# Designing a minibinder for a bacterial polyphosphate kinase-2-related protein

Target, a polyphosphate kinase-2-related domain-containing protein (possibly one domain of it): MDSMTSHPNRVHGAQHELKNLDLSRTMTAERYKKELKQLQKSLMKSALKMYRKKASVVLVFEGKDAAGKGGAIRRLTSPMPPVLYRVIPVAAPEPFEKKRHYLWRFWRQMPPPGRLAIFDRSWYGRVLVERVEGFATEEEWSRAYDEINSMELSLHRAGTHIAKFWLQIDQKEQANRFEARALSPLKQWKFTQEDVRNRDKWPQYEQAVSDMLGFTDTDYAPWHLIEANDKRFARIKVLRTVQSLFDKL

Starting binder, 94 residues: SERRRRALALYEALRNAFRKFLKLIDDFSEEKKEELFREAERILERALESDSSERVFFAFLRFMERYFSDDQIVDALDLVRDELREILRRRRRS

Predicted structure:
């Protein structure tokens, strides 16, 4: 038990699957509309079941910058009563948060029974942007994999259901999406720094993601890889995966 | 207060949506539908005293569970979402 959290626990886990991910997968607009409507109705019924059973659910959304996390989250939550869920947008920590253990601000956001918490970015920032950009020391981010696994295990043992999503796009698609955002006045402010960072440090981010998937893909809090070069396909795969989680409640 | 305003907006959305929902179903006589509407109205007004949107919503949900199927509850909640959007849109224009 205790040795399984320090190393990749699965031979064919998410780290391995990332290398073979088929980003060419797509979905037609007609099929997307039909499946979206069906899944959203089913998810509403499942959210009511979650509430009745007093089940706690945590969804983590990570991904390449510009991969479409926001759009997937919006399609997931739009059919749900707002009182049943919270979307937690994660930004750089505030000074008072920096004075505490990096997980402190996330523990405070865990849902009560019968509720859904959706993290738009997460504690995985410690082993992604903070690792690659040097905001955390090597000693700090290298121990974080075990710390994260322990937190997720503690939540699982107390009855919280956890699923984690990595939305993957290739470098060409990311560049295209950054370019489209630069041409949109409403979106320009969000992605200028991301564009420079992602072009200059792509291999380092690829390695950080690979390590994250390898060290934190556990049976109790699995990673789900999402082919996100096509936004329609990505959204439907996310919603299907969440529906599968709800079916097991 | 803002809490009270939010709870009141939800109350109005639930009340309006339930009236529309009753018009769309065939399950009950018009007399029974009026009885159900008045019961829902009393439950929601009592919950509104707390100034808690959460308590107002769950009071409605528990009331619905006594009389309606899950499919019917989902249909009613779709109407609530539409009504709440309309109320919030009206407030932005004024």
């Amino acid at each position: 038990m205790d040795s399984m959290t320090s190393h990749p626990n699965r031979v064919h886990g998410a780290q391995h699957e990332l290398k073979n991910l088929d980003l060419s997968r797509t979905m037609t607009a007609e099929r997307y509309k039909k499946e979206l409507k069906q899944l959203q109705k089913s998810l509403m019924k499942s959210a009511l079941k979650m509430y009745r059973k007093k089940a706690s659910v945590v969804l983590v959304f990570e991904g390449k910058d510009a991969a479409g996390k926001g759009g997937a989250i919006r399609r997931l939550t739009s059919p749900m009563p707002p009182v049943l869920y919270r979307v937690i947008p994660v930004a750089a920590p505030e000074p008072f948060e920096k004075k505490r253990h990096y997980l402190w601000r996330f523990w405070r956001q865990m849902p009560p029974p019968g509720r859904l918490a959706i993290f738009d970015r997460s504690w995985y920032g410690r082993v992604l942007v903070e690792r690659v950009e040097g905001f955390a020391t090597e000693e700090e981010w290298s121990r974080a994999y075990d710390e994260i696994n322990s937190m997720e295990l503690s939540l699982h043992r107390a009855g919280t259901h956890i699923a984690k999503f990595w939305l993957q796009i290739d470098q060409k698609e990311q560049a295209n999406r950054f370019e489209a955002r630069a041409l949109s006045p409403l979106k320009q402010w969000k992605f200028t720094q991301e564009d420079v960072r992602n072009r200059d440090k792509w291999p380092q981010y690829e390695q950080a993601v690979s390590d994250m998937l390898g060290f934190t893909d556990t049976d109790y809090a699995p990673w789900h890889l999402i082919e996100a070069n096509d936004k329609r396909f990505a959204r439907i795969k996310v919603l299907r995966t969440v529906q599968s989680l709800f079916d097991k409640l | 207060s803002e809490r009270r305003r939010r709870a009141l907006a939800l109350y109005e959305a639930l009340r309006n949506a339930f009236r529309k929902f009753l018009k769309l179903i065939d399950d009950f006589s018009e007399e029974k539908k009026e009885e159900l509407f008045r019961e829902a109205e009393r439950i929601l007004e009592r919950a509104l005293e707390s100034d808690s949107s959460e308590r107002v919503f769950f009071a409605f949900l528990r009331f619905m569970e006594r009389y309606f199927s899950d499919d019917q509850i989902v249909d009613a909640l779709d109407l609530v979402r539409d009504e709440l959007r309309e109320i919030l849109r009206r407030r932005r224009r004024s």

The target's site is mostly helical, with hydrophobic M44, L48, Y51, P81, V83 and L84 alongside positively charged K41, K45, R52 and R115. The binder meets it with helix 3 (including positions 54–65) and helix 4 (including 70–81). All structures and binding effects here are a model's predictions, not measurements. Each variant mutates the incumbent, the best design so far.

1. Would ordering L61M with L77E give me a better binder? No, a far worse one is predicted, with no reliable pose. L61 rests on the target's L48 and Y51, and L77 on its M44 and L48. Putting a charge against that greasy surface is plausibly costly, though methionine may contribute.

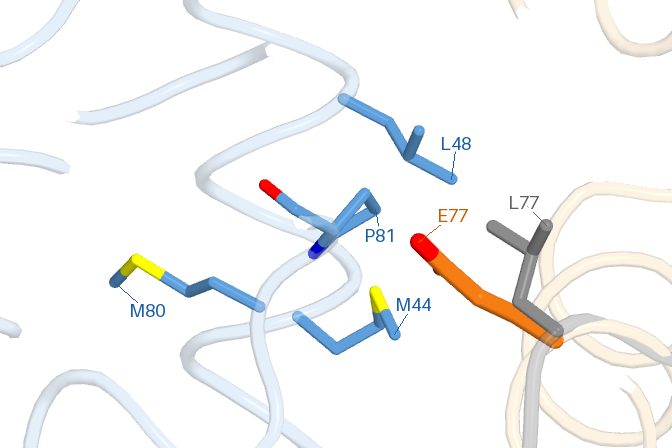
L77E overlaid on the earlier pose near target M44, L48 and P81, with the old side chain gray, the new orange and target residues blue. Each close-up shows one of several predicted models, with close polar atoms joined by dashes; some don't hold up in repeat predictions, and the text doesn't count them.

2. What do E65T and D75H do to affinity? They lower it, the model predicts. Both remove acids that form salt bridges, E65 with the target's R52 and D75 with its K41. The variant's placement is uncertain, so its new contacts are unknown.

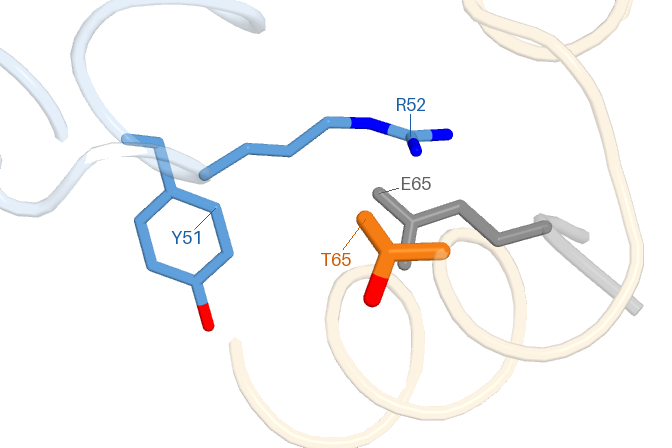
E65T beside target Y51 and R52.

3. Do E65K and R81V make the binder stick better? No, predicted binding is much worse, without a dependable pose. Lysine may repel the target's R52, formerly E65's partner. The binder's R81 only grazes target S78 and P79, but its loss could also matter.

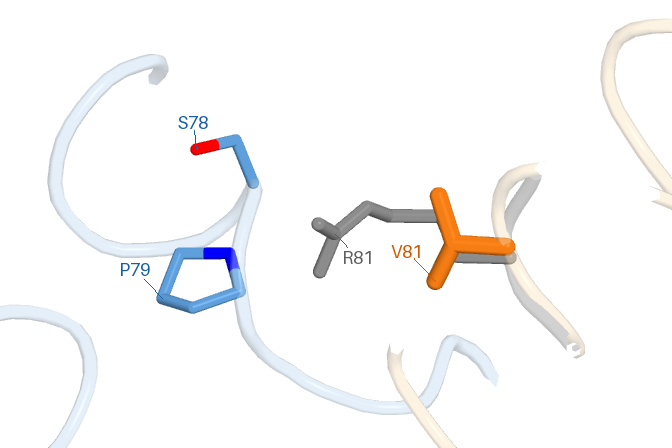
R81V overlaid on the earlier pose near target S78 and P79.

4. Is F58M with R81E worth ordering? No, it is expected to bind far worse and finds no convincing pose. Methionine replaces a ring lying against the target's Y51, V83, L84 and R115, while glutamate reverses the charge near its S78 and P79. Either could be responsible.

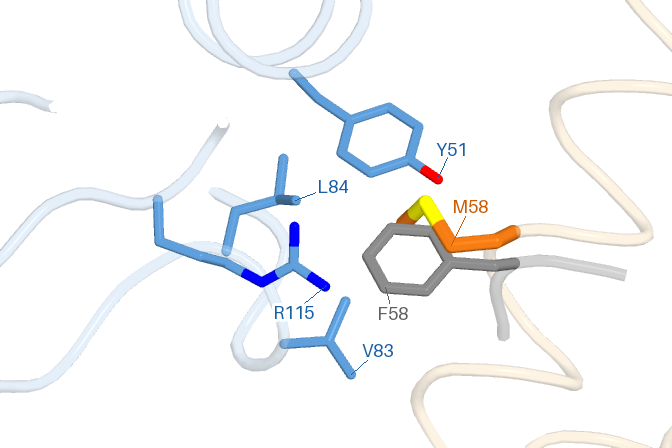
F58M among target Y51, V83, L84 and R115.

5. How do F58E and L77Y affect affinity? They raise it greatly in the prediction, making a new incumbent. Y77 reaches the target's M44 and P81, where leucine touched M44 and L48, and the binder's F57 adds target L84. Aromatic rings pack well on proline, which may explain the gain. E58 gives up phenylalanine's packing and only brushes target Y51, though neither mutation is tested alone.

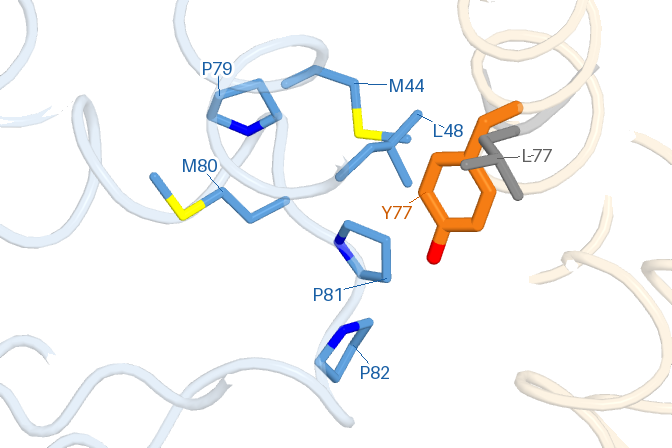
L77Y near target M44, L48, P81 and P82.

6. Does combining L8E, I73L and R81K improve binding? No, modelled binding worsens. Position 8 lies outside the interface, L73 packs more fully on the target's L48, and E58 gains bonds to its Y51 and R115. Lysine, however, loses arginine's hydrogen bond to the target's P79 backbone, which may outweigh those gains.

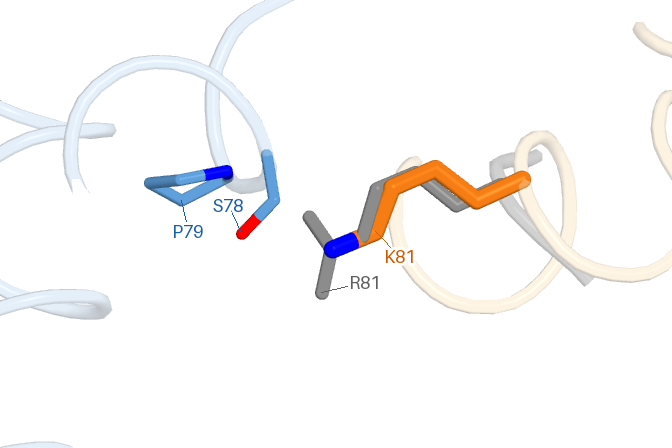
R81K beside target S78 and P79.

7. Would E58F, Y77L and R81K give me a better binder? No, a worse one is predicted. The two reversions restore the original packing, but the pose shifts. The binder's L88 picks up target P82, while F57 leaves target L84 and K81 makes no lasting contact. Losing tyrosine's proline contact and arginine's hydrogen bond may both hurt.

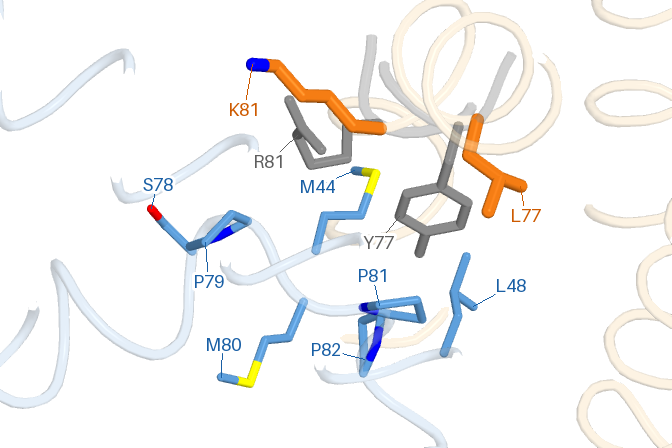
Y77L and R81K near target M44, L48, P79 and P81.

8. What do F57S and I73L do to affinity? They raise computed affinity, and this becomes the incumbent. Serine trades broad packing on the target's P81, V83 and L84 for contact with V83, including a backbone hydrogen bond. L73 settles onto target L48, L61 moves from L48 to P81, and E58 bonds to target Y51 and R115. This apparently outweighs the lost salt bridges of the binder's E54 and D75.

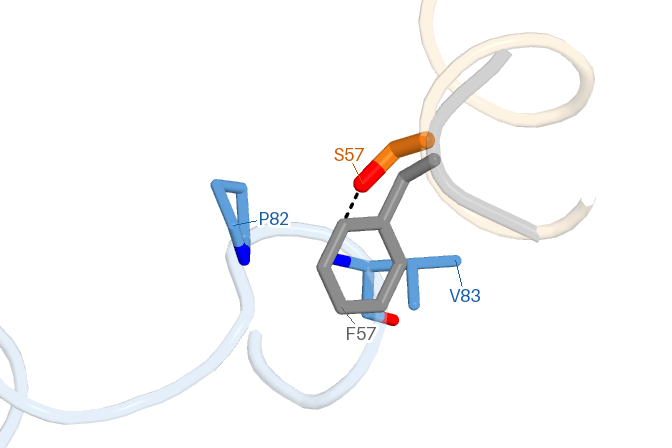
F57S near target P82 and V83, with the old binder overlaid on the new pose.

9. Do D70L and L73V help the binder stick? No, predicted binding is much worse. L70 spreads over the target's K45, L48, K49 and R52, but cannot make aspartate's salt bridge to R52. V73 still touches target L48, while E58 loses its hydrogen bond to target Y51. Extra packing seems a poor exchange for those polar bonds.

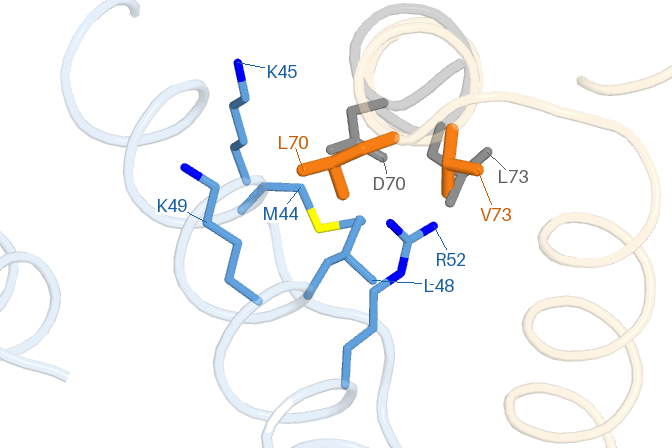
D70L and L73V near target K45, L48, K49 and R52.

10. Should I order E58D with L61Y? No, it is expected to be far worse, and its pose is unreliable. Aspartate may fall short of the target's Y51 and R115, and tyrosine may crowd leucine's place among its Y51, P81 and L84.

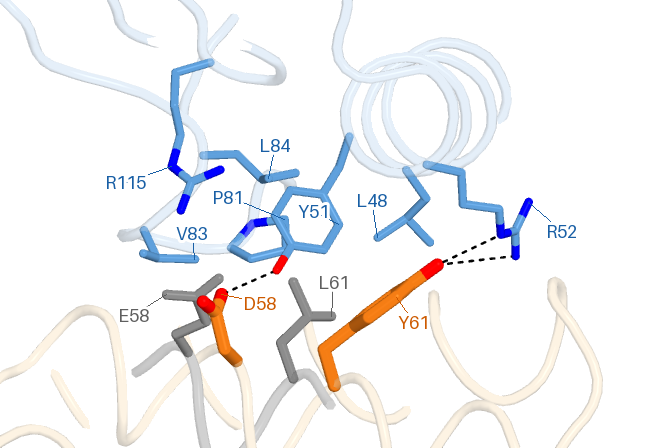
L61Y and E58D near target Y51, P81, L84 and R115.

11. What happens to affinity with L14A, E65M and V80M? It rises in the prediction, and this variant takes over as incumbent. M65 gives up the salt bridge to the target's R52 but packs against both R52 and Y51, as a long, flexible hydrophobic chain can. The binder's R81 gains a hydrogen bond to target S78's backbone, while S57 loses its bond to target V83. Positions 14 and 80 have no steady target contact, though they could help indirectly.

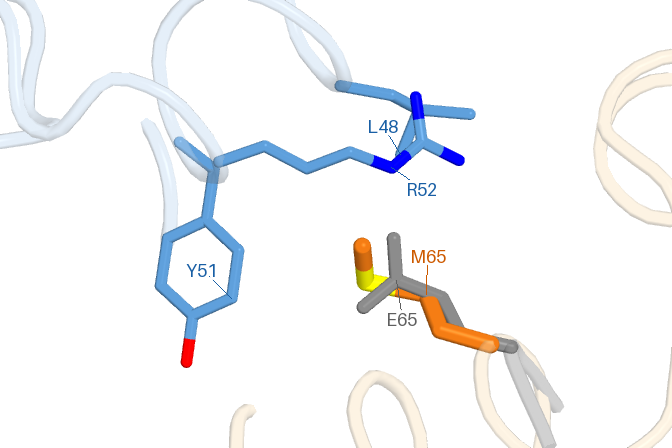
E65M beside target L48, Y51 and R52.

12. Do L61V and D70S improve binding? No, modelled binding is much worse, with no trustworthy pose. Valine may be too short to span the target's Y51, P81 and L84, and serine lacks the charge that pairs D70 with its R52.

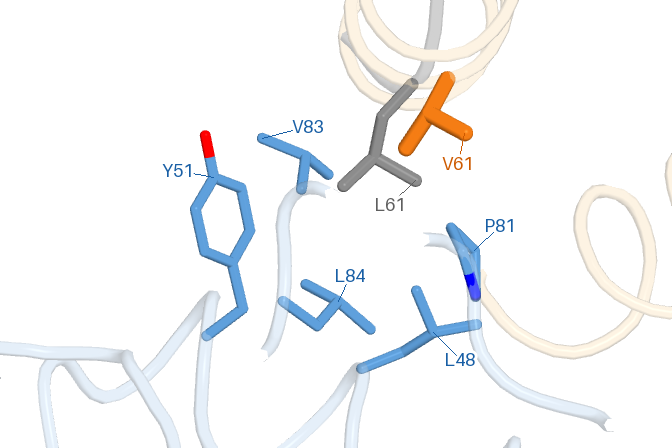
L61V near target Y51, P81 and L84.

13. Would L61E, R62L and M65I make a better order? No, the predicted binder is far worse. The pose shifts: E61 leaves leucine's hydrophobic patch for the target's P82 and V83, and L62 packs on its Y51 without arginine's hydrogen bond. I65 finds target L48, Y51 and L84, but E58 loses its bonds to target Y51 and R115. The charge at 61 may drive this rearrangement.

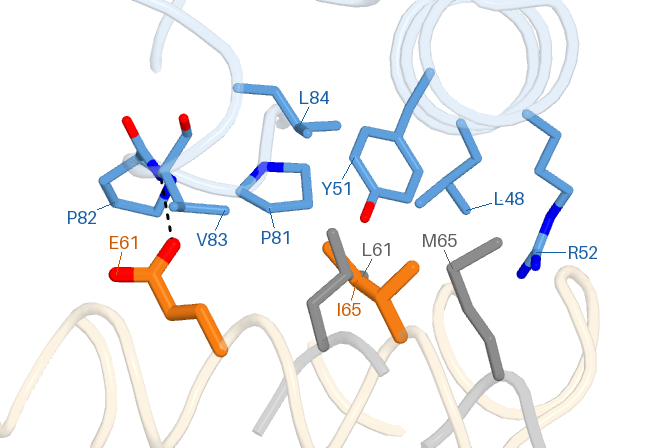
L61E and M65I near target L48, Y51, P82, V83 and L84.

14. What do M65Q and D71Q do to affinity? They lower it sharply, the model predicts. Q65 keeps the target's Y51 but drops R52, Q71 reduces the salt bridge with its K45 to a neutral hydrogen bond and packing, and V74 leaves its K41. Regained bonds from the binder's E54 and S57 apparently cannot compensate.

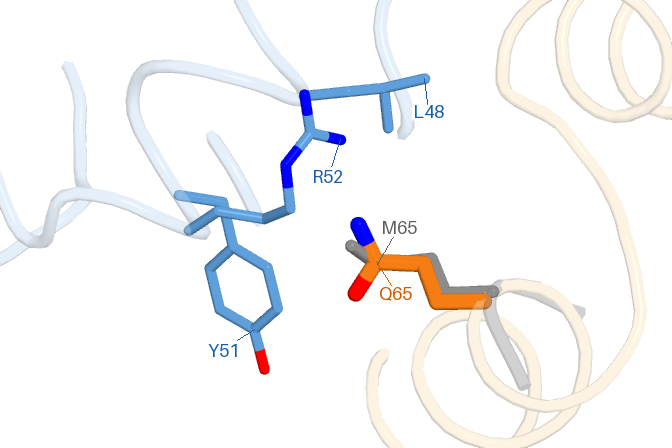
M65Q beside target L48, Y51 and R52.

15. Do S57A and E58R make the binder stick better? No, computed binding is much worse. Alanine hardly reaches the target's V83, and R58 puts a positive charge beside its R115, probably turning attraction into repulsion. The binder's R62 also loses its hydrogen bond to target Y51.

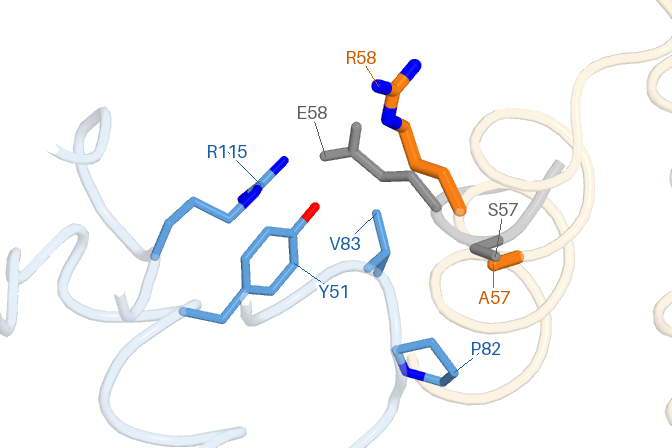
E58R and S57A near target Y51, V83 and R115.

16. Would ordering E58F, V74A and A76V give me a better binder? No, a far worse one is expected. F58 packs on the target's Y51, V83 and R115 but cannot make glutamate's polar bonds. Alanine gives up most of V74's packing on target K41, M44 and K45, and position 76 makes no steady contact. Both interface losses probably count.

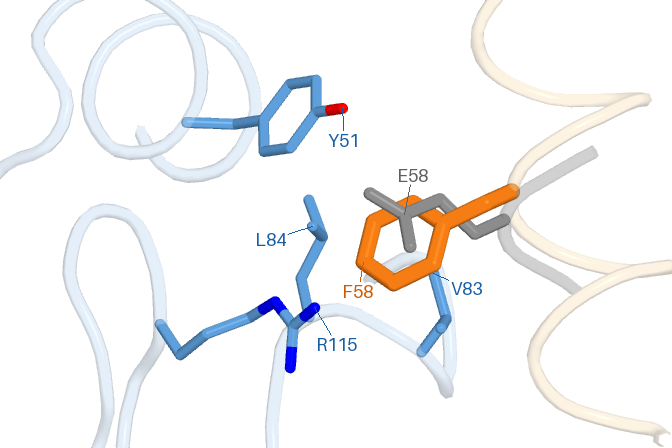
E58F among target Y51, V83, L84 and R115.

17. How do E58D and D71E change affinity? They lower it in the prediction. E71 keeps the salt bridge to the target's K45, but D58 only skims its Y51, V83 and R115, and L61 slips off Y51. Both charges are preserved, so reach at 58 is the likely problem.

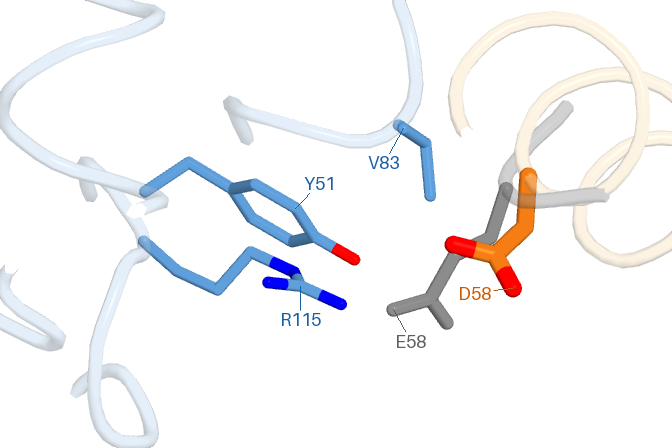
E58D near target Y51, V83 and R115.

The best design is variant 11, carrying L14A, F57S, F58E, E65M, I73L, L77Y and V80M. It is predicted to bind far better than the start, with a confidently modelled interface.

Final binder: SERRRRALALYEAARNAFRKFLKLIDDFSEEKKEELFREAERILERALESDSSERVSEAFLRFMMRYFSDDQLVDAYDLMRDELREILRRRRRS

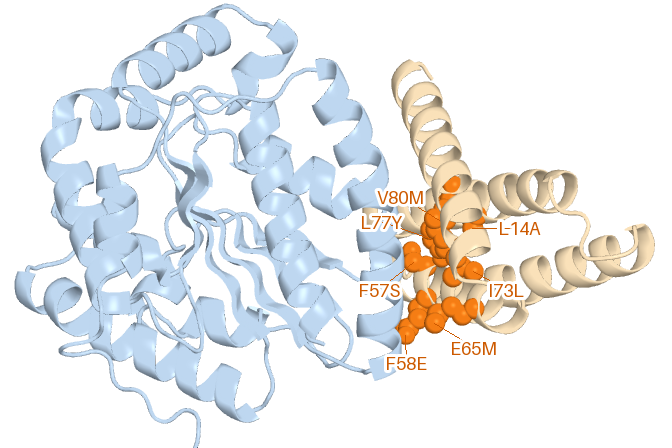
The final complex, with the target pale blue, the binder pale orange and side chains that differ from the start as orange spheres.

The predictions favor hydrophobic packing bordered by acids that reach the target's positive charges, although mutations always come in groups, so individual preferences remain inferences. On binder helix 3, they favor a small serine at 57 against target V83, glutamate at 58 reaching Y51 and R115, leucine at 61 among Y51, P81 and L84, arginine at 62 bonding to Y51, and methionine at 65 across Y51 and R52.

On binder helix 4, they favor aspartates at 70 and 71 for target R52 and K45, leucine at 73 on L48, valine at 74 against K41, M44 and K45, tyrosine at 77 over M44, P81 and P82, and arginine at 81 bonding to the backbone around S78. They disfavor positive charge facing target R52 or R115, acids at binder positions 61 or 77, neutral residues at 70 or 71, shorter side chains at 58, 61 or 74, and replacing the binder's R81.